# Mutating an antibody Fv against ribosomal protein L7A

The target is large subunit ribosomal protein L7A from Bacillota, or possibly one domain of it. Its site is an acidic loop and helix, bordered by basic and hydrophobic side chains.

Target sequence: MELEKYKKLNRLIIGKKQTERSLQKNEVECIYIAKDADEDVVVDIIRVGNEKNIEIIYVENMKKLGEICNIDVNAAVAAVIK

Starting Fv: VH: QVHLVQSGAEVKKPGASVKVSCKASGYTFTLYTMHWVRQAPGQRLEWMGWIRSVPLFVRYSQKFQDRVTITRDTSASTAYMELSSLRSEDTAVYYCALHDLSSLRPGAIIWGQGTMVTVSS VL: DIVMTQSPDSLAVSLGERATINCKSSQNLFNSYRGKNKLAWYQQKPGQPPKLLFYWASTRASGVPDRFSGSGSGTDFTLTISSLQAEDVAVYYCHQSFSQTHTFGGGTKVEIK

Structure prediction before any mutation:
């Protein structure tokens, strides 16, 4: 439930599209990516995150990322916004 | 420009293991996937697995998952494929192929020259 | 694993005539995150590694002649050579990367009639 505190603060976003939108707005503090995520979901986010010098934290798998976000589903990517 | 150079041909006995190397030179790619593909004489291409550079992660074909290990040495820009418990049907050319994920196009793929592995008694 | 079925297994075509190769997948290959079908075509000549012709079903790889075209979506895909040349004699493979566990089709050998 590591990221639940950000969820309660409305600072946690989950998913490719939402994360990409926040990246374009320069609102992202850090990114969480599951190691087993589909490359088509995550590769563009990794590239942009690196270009903008945003910290990327890798989580063992999508099940674990879903658990630390305190949601009932697997997650490939999540981001903490400023 | 990236070149993939594979280790030389090998002759093995049934039950042995083989470890084929694939060295990338000419580039420092930060995002890539290295694939291993084999082809027995006169047969179709068979995908064996891949290793992703960042994050480090490996995926195997169901057919090979109990016998194949794919690893890398980042300091040497080299990937390895080890196949254990060799049988005569493992006689094949083994290819590595690098997919550069840092370009926005999956068409950026480079193949090694192939390594012939012969399994005979 | 996703099964990739190519037809025909072999094809003999006169120089300058059209060659058509079909590939069918056991699952839909459309990736909604990328917005593309995760299907590629490879050409392999004897003693050589495979050469990429198309990715995303219909996107031409660098250096591939205009006479080649890739089409289709979902589960049904086609590689067409509009006017066969002598250098097009090869085995052609479709390949899916929709799943993290990739598979190739069985290949189609193209020969000059």
């Amino acid at each position: 439930m590591e990221l639940e505190k950000y969820k309660k603060l409305n600072r946690l976003i989950i998913g490719k599209k939402q994360t990409e939108r926040s990246l374009q707005k320069n609102e992202v503090e850090c990114i969480y990516i599951a190691k087993d995520a589909d490359e088509d979901v995550v590769v563009d986010i990794i590239r942009v995150g690196n270009e903008k010098n945003i910290e990327i934290i890798y989580v063992e798998n999508m099940k674990k990322l879903g658990e630390i976000c305190n949601i009932d589903v697997n997650a490939a990517v999540a981001a903490v916004i400023k | 420009q990236v070149h993939l150079v594979q280790s030389g041909a090998e002759v093995k006995k049934p039950g042995a293991s083989v470890k084929v190397s694939c060295k990338a030179s000419g580039y420092t790619f930060t995002l890539y996937t290295m694939h291993w593909v084999r082809q027995a004489p006169g047969q179709r291409l068979e995908w064996m697995g891949w290793i992703r550079s960042v994050p480090l992660f490996v995926r195997y074909s169901q057919k090979f998952q109990d016998r194949v290990t794919i690893t890398r040495d980042t300091s040497a820009s080299t990937a390895y494929m080890e196949l254990s418990s060799l049988r005569s049907e493992d006689t094949a050319v083994y290819y590595c192929a690098l997919h550069d994920l840092s370009s926005l196009r999956p068409g950026a793929i480079i193949w090694g020259q192939g390594t012939m592995v012969t399994v005979s008694s | 694993d996703i099964v990739m079925t190519q037809s025909p297994d072999s094809l003999a075509v006169s120089l300058g005539e059209r060659a058509t190769i079909n590939c069918k997948s056991s699952q839909n290959l459309f990736n909604s995150y990328r917005g593309k079908n995760k299907l590629a075509w490879y050409q392999q000549k004897p003693g050589q590694p495979p050469k990429l012709l198309f990715y995303w079903a219909s996107t031409r790889a660098s250096g591939v002649p205009d006479r080649f075209s890739g089409s289709g979506s979902g589960t049904d895909f086609t590689l067409t050579i509009s006017s066969l040349q002598a250098e097009d004699v090869a085995v052609y493979y479709c390949h899916q990367s929709f799943s993290q566990t990739h598979t190739f089709g069985g290949g189609t050998k193209v020969e000059i009639k």

Numbering is sequential along each chain rather than by an antibody scheme. All structures and binding effects here are a model's presumably reasonable estimates, not measurements.

At the start, VH CDR-H2 meets target Lys35, Asp36, Ala37 and Tyr58, while CDR-H3 reaches Glu39 and Arg47 on the helix. VL CDR-L1 gathers around target Asp40.

## VH S102Y

VH Ser102, in CDR-H3, hydrogen bonds through its backbone to target Arg47. With tyrosine here, predicted binding is essentially unchanged, and the starting design remains the current lead. The tyrosine rests against Arg47 and VH Leu31 picks up target Val43, but the backbone bonds from VH positions 101 and 102 to Arg47 disappear. The gains and losses may cancel.

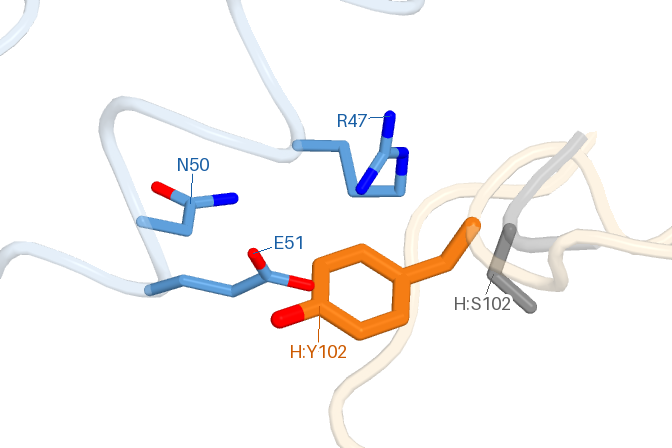
VH S102Y beside target Arg47, Asn50 and Glu51, with the old side chain gray, the new one orange and target residues blue. The close-ups each come from a single predicted structure, whose polar contacts are dashed; a bond that most other predictions lack is treated as absent in the text.

## VH P55F

Phenylalanine replaces VH Pro55, which sits in CDR-H2 against target Lys35 and Tyr58. Predicted affinity is much lower. The model cannot place this candidate reliably, so it is only an inference that the large ring fits poorly here.

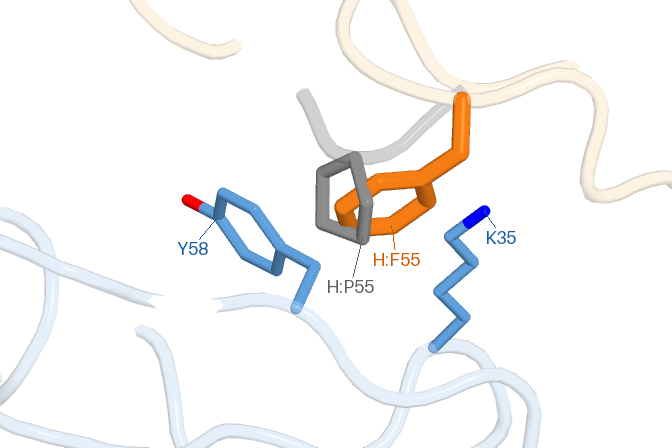
VH P55F with target Lys35 and Tyr58.

## VH S103N

VH Ser103 in CDR-H3, which only grazes target Arg47, becomes asparagine. The predicted effect is strongly negative, and no dependable binding geometry emerges. So faint a contact does not explain the loss; serine may instead support the loop's shape.

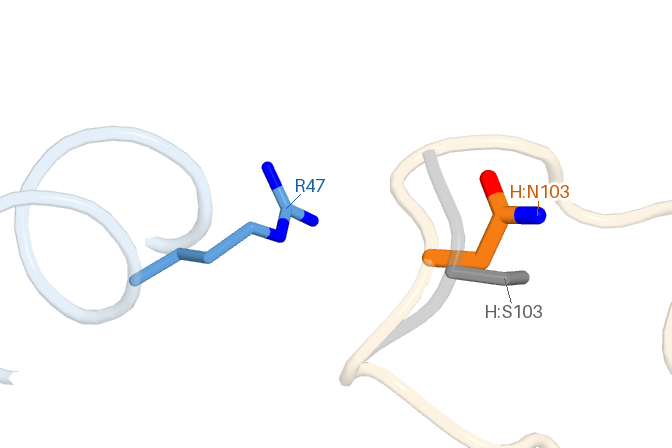
VH S103N, overlaid on the earlier design's pose, near target Arg47.

## VL R34S

This mutation puts serine at VL Arg34, a CDR-L1 residue that lies against target Asp40 and forms salt bridges with Asp40 and Asp44. The candidate scores below the current lead. Its placement is uncertain, but a short, neutral side chain cannot supply those salt bridges, which probably accounts for the drop.

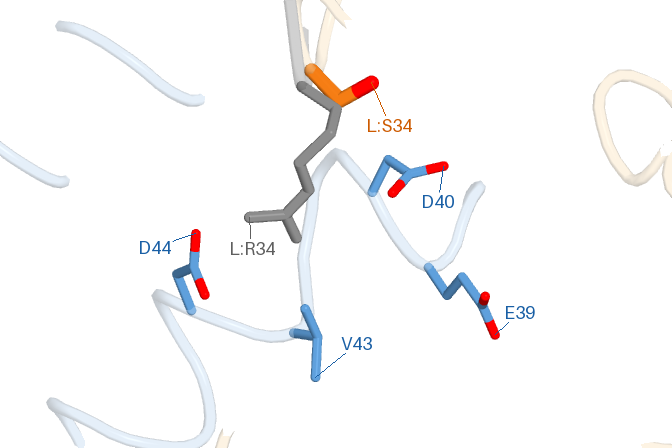
VL R34S, overlaid on the earlier design's pose, with target Glu39, Asp40, Val43 and Asp44.

## VH P55V

Valine takes the place of VH Pro55 beside target Lys35 and Tyr58. Predicted binding is reduced, with no trustworthy pose to inspect. A branched hydrophobic side chain may suit this turn or its partly polar surroundings poorly.

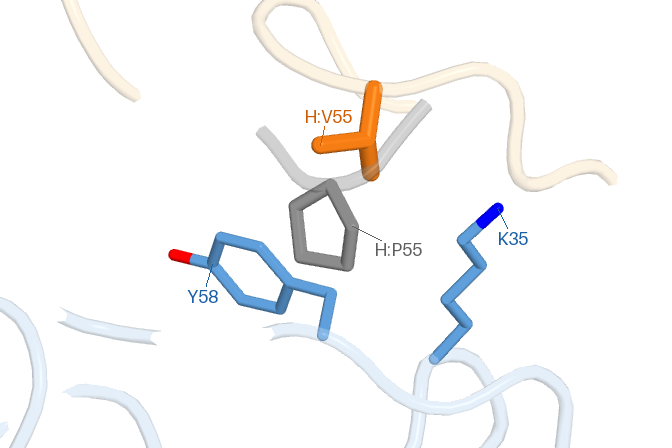
VH P55V, overlaid on the earlier design's pose, with target Lys35 and Tyr58.

## VH F57L and VH S103G

VH Phe57, lying on target Lys35 and Asp36 from CDR-H2, becomes leucine, while VH Ser103, at the fringe of target Arg47, becomes glycine. The pair comes out far behind in the prediction, and its contacts cannot be assigned. Losing the flat ring or loosening CDR-H3 could each be responsible.

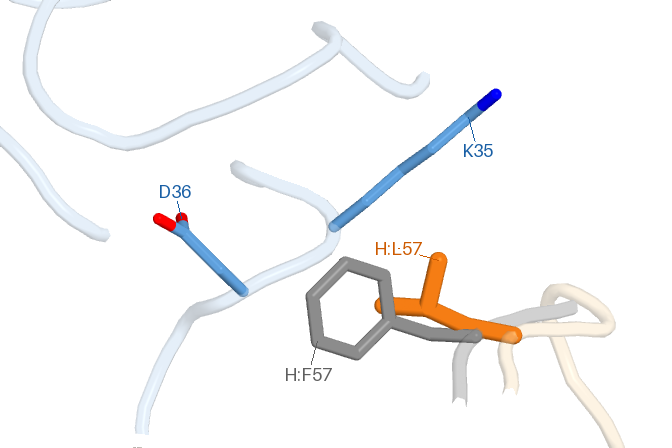
VH F57L with target Lys35 and Asp36.

## VH S102K

Lysine replaces VH Ser102, whose backbone bonds to target Arg47. Predicted affinity is lower. The complex is too uncertain to interpret, but since bulky tyrosine is tolerated here, positive charge near Arg47 is a likelier cause than size.

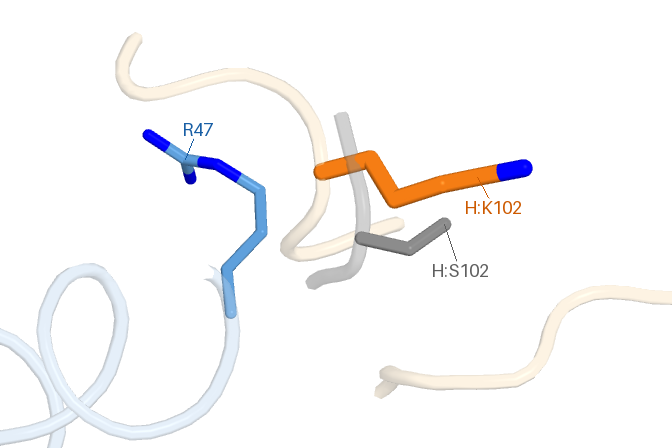
VH S102K with target Arg47.

## VH S103T and VL R34E

Threonine replaces VH Ser103, which brushes target Arg47, and glutamate replaces VL Arg34, the salt-bridge partner of target Asp40 and Asp44. This candidate scores far below the current lead and has no reliable pose. Repulsion between glutamate and the aspartates is plausible, although the threonine may also contribute.

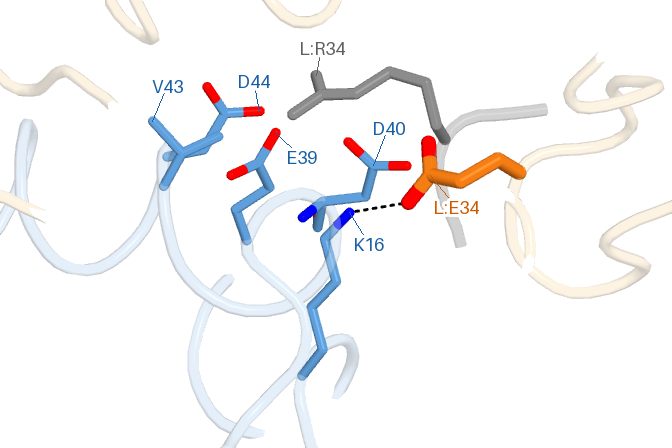
VL R34E with target Lys16, Glu39, Asp40, Val43 and Asp44.

## VL Y33D

VL Tyr33, in CDR-L1, touches target Lys16, Asp40 and Val41. With aspartate in its place, predicted binding is improved, and this becomes the current lead. VL Asp33 keeps those contacts and adds a hydrogen bond from its backbone to Lys16. The ring seems dispensable, and both the new bond and a negative charge near the lysine may help.

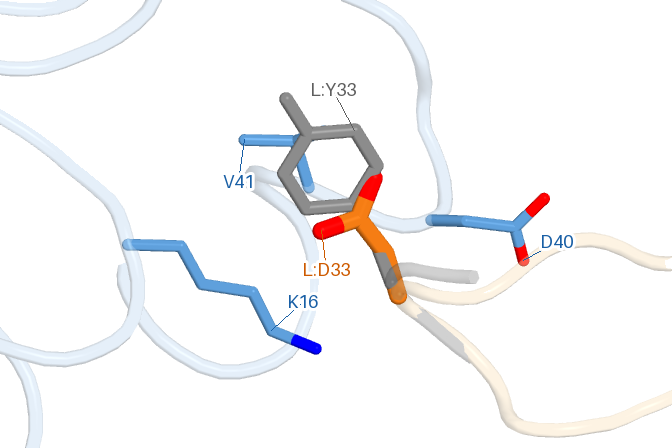
VL Y33D with target Lys16, Asp40 and Val41.

## VH P55N

VH Pro55, still against target Lys35 and Tyr58, becomes asparagine. The candidate comes out ahead in the prediction and is carried forward. Asparagine touches the same residues, while elsewhere VL Asp33 now sits near the like-charged target Asp38. These contacts do not explain the gain. A compact polar residue that favors turns may fit better than phenylalanine or valine, though those candidates lack VL Y33D.

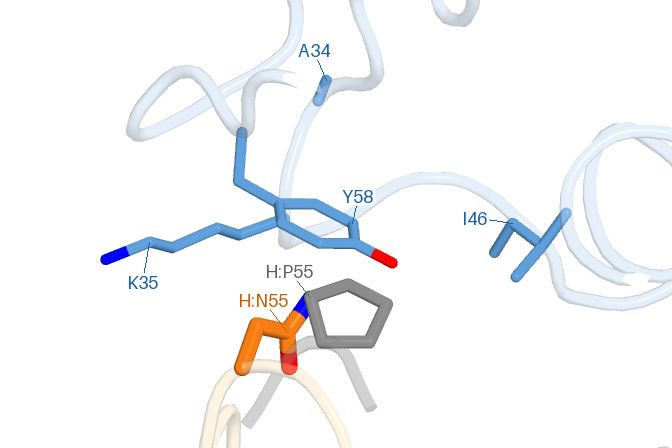
VH P55N with target Ala34, Lys35, Ile46 and Tyr58.

## VL N31K

Lysine replaces VL Asn31, a CDR-L1 residue that nestles against target Asp40 and hydrogen bonds to it. The predicted effect is negative. Lysine forms a salt bridge with target Asp38 but gives up Asp40. VL Asp33 also loses its bond to target Lys16 and its contact with Val41, and VL Lys38 no longer presses against target Asp40. The new charge pair apparently cannot repay the disturbance across the loop.

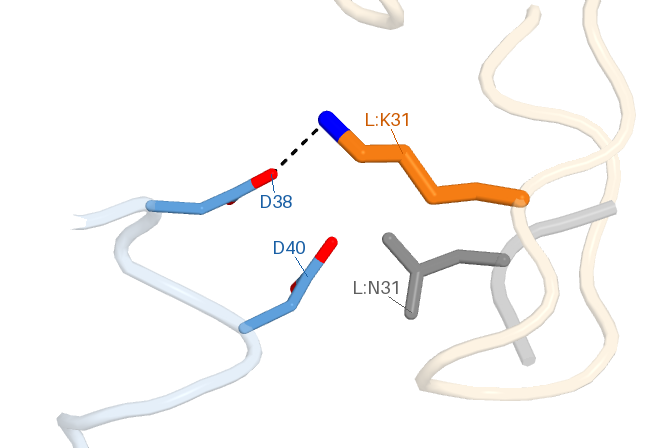
VL N31K with target Asp38 and Asp40.

## VH F57Y

This mutation adds a hydroxyl to VH Phe57, the ring covering target Lys35 and Asp36. Predicted binding is reduced. Tyrosine keeps the same partners, so the contacts leave the cause open; the hydroxyl may be costly to bury.

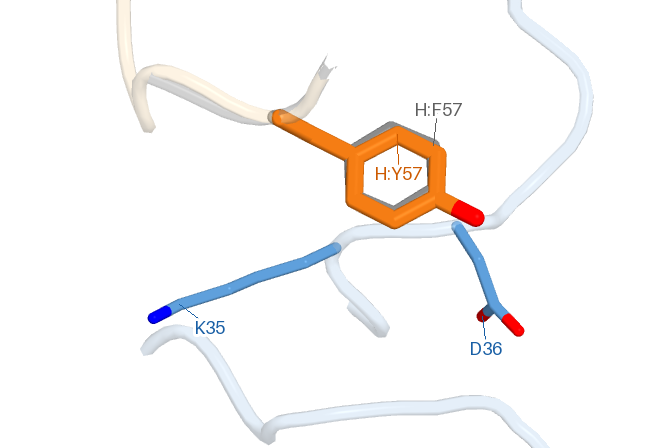
VH F57Y with target Lys35 and Asp36.

## VH V54Y and VH H99K

VH Val54 in CDR-H2, which contacts target Tyr58, becomes tyrosine, and VH His99 in CDR-H3, which scarcely reaches target Glu39, becomes lysine. Predicted affinity is higher, and both mutations join the current lead. VH Tyr54 spans target Ile46 and Tyr58, VH Lys99 forms a salt bridge with Glu39, and VH Asn55 gains a hydrogen bond to the backbone of target Lys35. Broader hydrophobic coverage and charge pairing could both help, but their contributions cannot be separated.

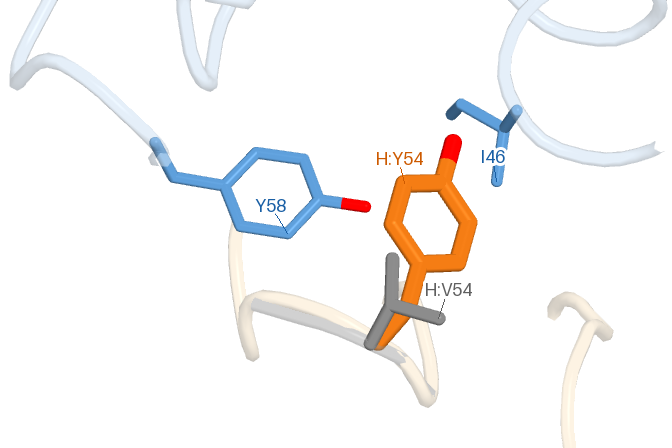
VH V54Y with target Ile46 and Tyr58.

## VL T59S

VL Thr59, in CDR-L2, has no consistent contact with the target. Changing it to serine leaves predicted binding about the same, and the mutation is not kept. Serine does not engage the target either, which likely explains the neutral result.

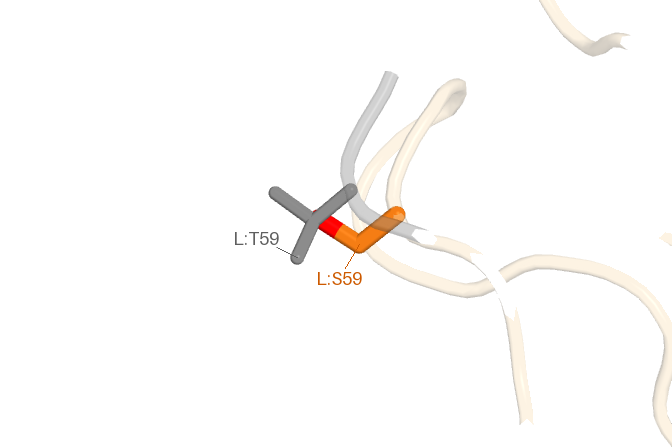
VL T59S, with no target residue close enough to draw.

## VL N31L

Leucine replaces VL Asn31, which in the current lead hydrogen bonds to target Asp38 and Asp40 and rests on the latter. Predicted binding is sharply reduced. Leucine still touches Asp40, but the hydrogen bonds vanish. VL Asp33 loses its bond to target Lys16 and its contact with Asp40, and VL Arg34 comes near the like-charged Lys16.

There are gains too: VL Arg34 bonds to the target Asp40 backbone, VL Gln100 bonds to target Asp38, and VL Asp33 no longer crowds Asp38. Together with the lysine result, this suggests that asparagine's hydrogen bonds hold CDR-L1 in an arrangement these gains cannot replace.

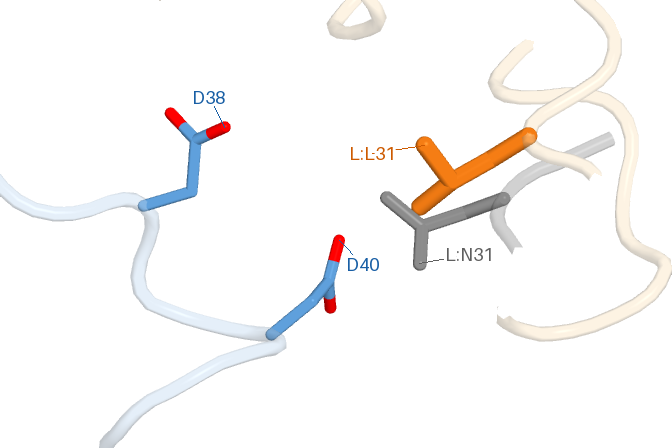
VL N31L with target Asp38 and Asp40.

## VH T28I

VH Thr28, a CDR-H1 residue with no lasting target contact, becomes isoleucine. The candidate is roughly level with the current lead in the prediction and is not adopted. Isoleucine likewise finds no stable partner, and a new contact between VH Leu31 and target Val43 appears to add little.

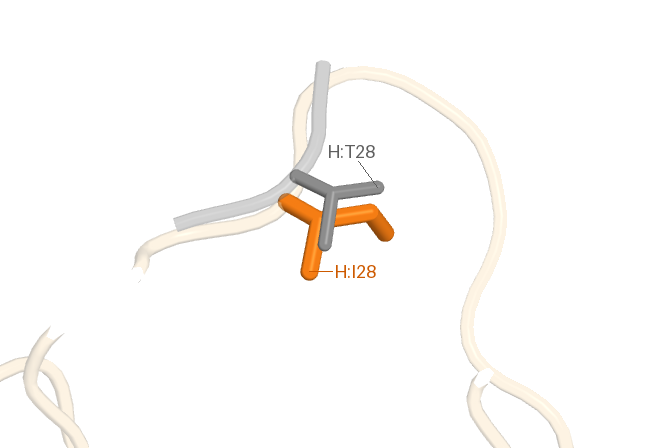
VH T28I, with no target residue near enough to show.

## VL Y33D with VH V54Y, P55N and H99K

The best design overall carries these four mutations. It comes out far ahead of the start in the prediction, with a confidently modelled interface.

Final Fv: VH: QVHLVQSGAEVKKPGASVKVSCKASGYTFTLYTMHWVRQAPGQRLEWMGWIRSYNLFVRYSQKFQDRVTITRDTSASTAYMELSSLRSEDTAVYYCALKDLSSLRPGAIIWGQGTMVTVSS VL: DIVMTQSPDSLAVSLGERATINCKSSQNLFNSDRGKNKLAWYQQKPGQPPKLLFYWASTRASGVPDRFSGSGSGTDFTLTISSLQAEDVAVYYCHQSFSQTHTFGGGTKVEIK

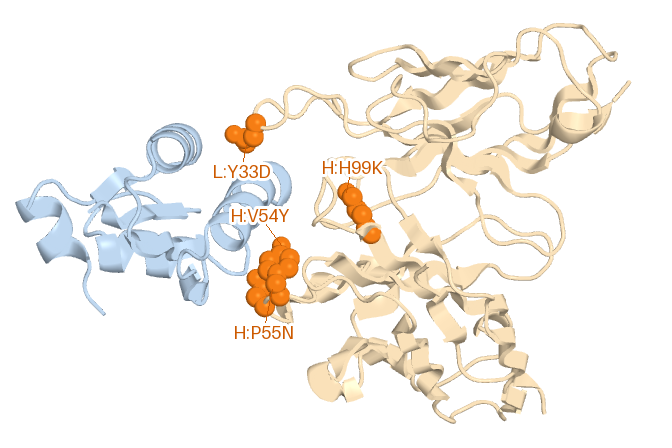
The final complex, with the target pale blue, the binder pale orange and side chains that differ from the start as orange spheres.

Along the target's acidic stretch, the predictions favor well-placed positive charges and hydrogen-bond donors. VL Arg34 pairs with target Asp40 and Asp44, VL Lys38 with Asp40, and VH Lys99 with Glu39, while VL Asn31 bonds to Asp38 and Asp40. Beside target Lys16, aspartate is preferred to tyrosine at VL position 33.

Around target Lys35 and Tyr58, they favor a small polar asparagine at VH position 55 and phenylalanine at 57. VH Tyr54, supported only jointly with VH Lys99, covers target Ile46 and Tyr58. VH Arg52 and VL Gln100 bond to the target loop's backbone, and VH Leu31 and Leu101 lie along the helix, though no candidate varies them.

The predictions argue against removing the charge of VL Arg34, putting lysine or leucine at VL position 31, and using phenylalanine or valine at VH 55, tyrosine at VH 57 or lysine at VH 102. They also favor keeping VH Ser103, although only its asparagine mutation is tested alone. Even on this acidic site, added positive charge looks useful only where it reaches a carboxylate without displacing neighboring contacts.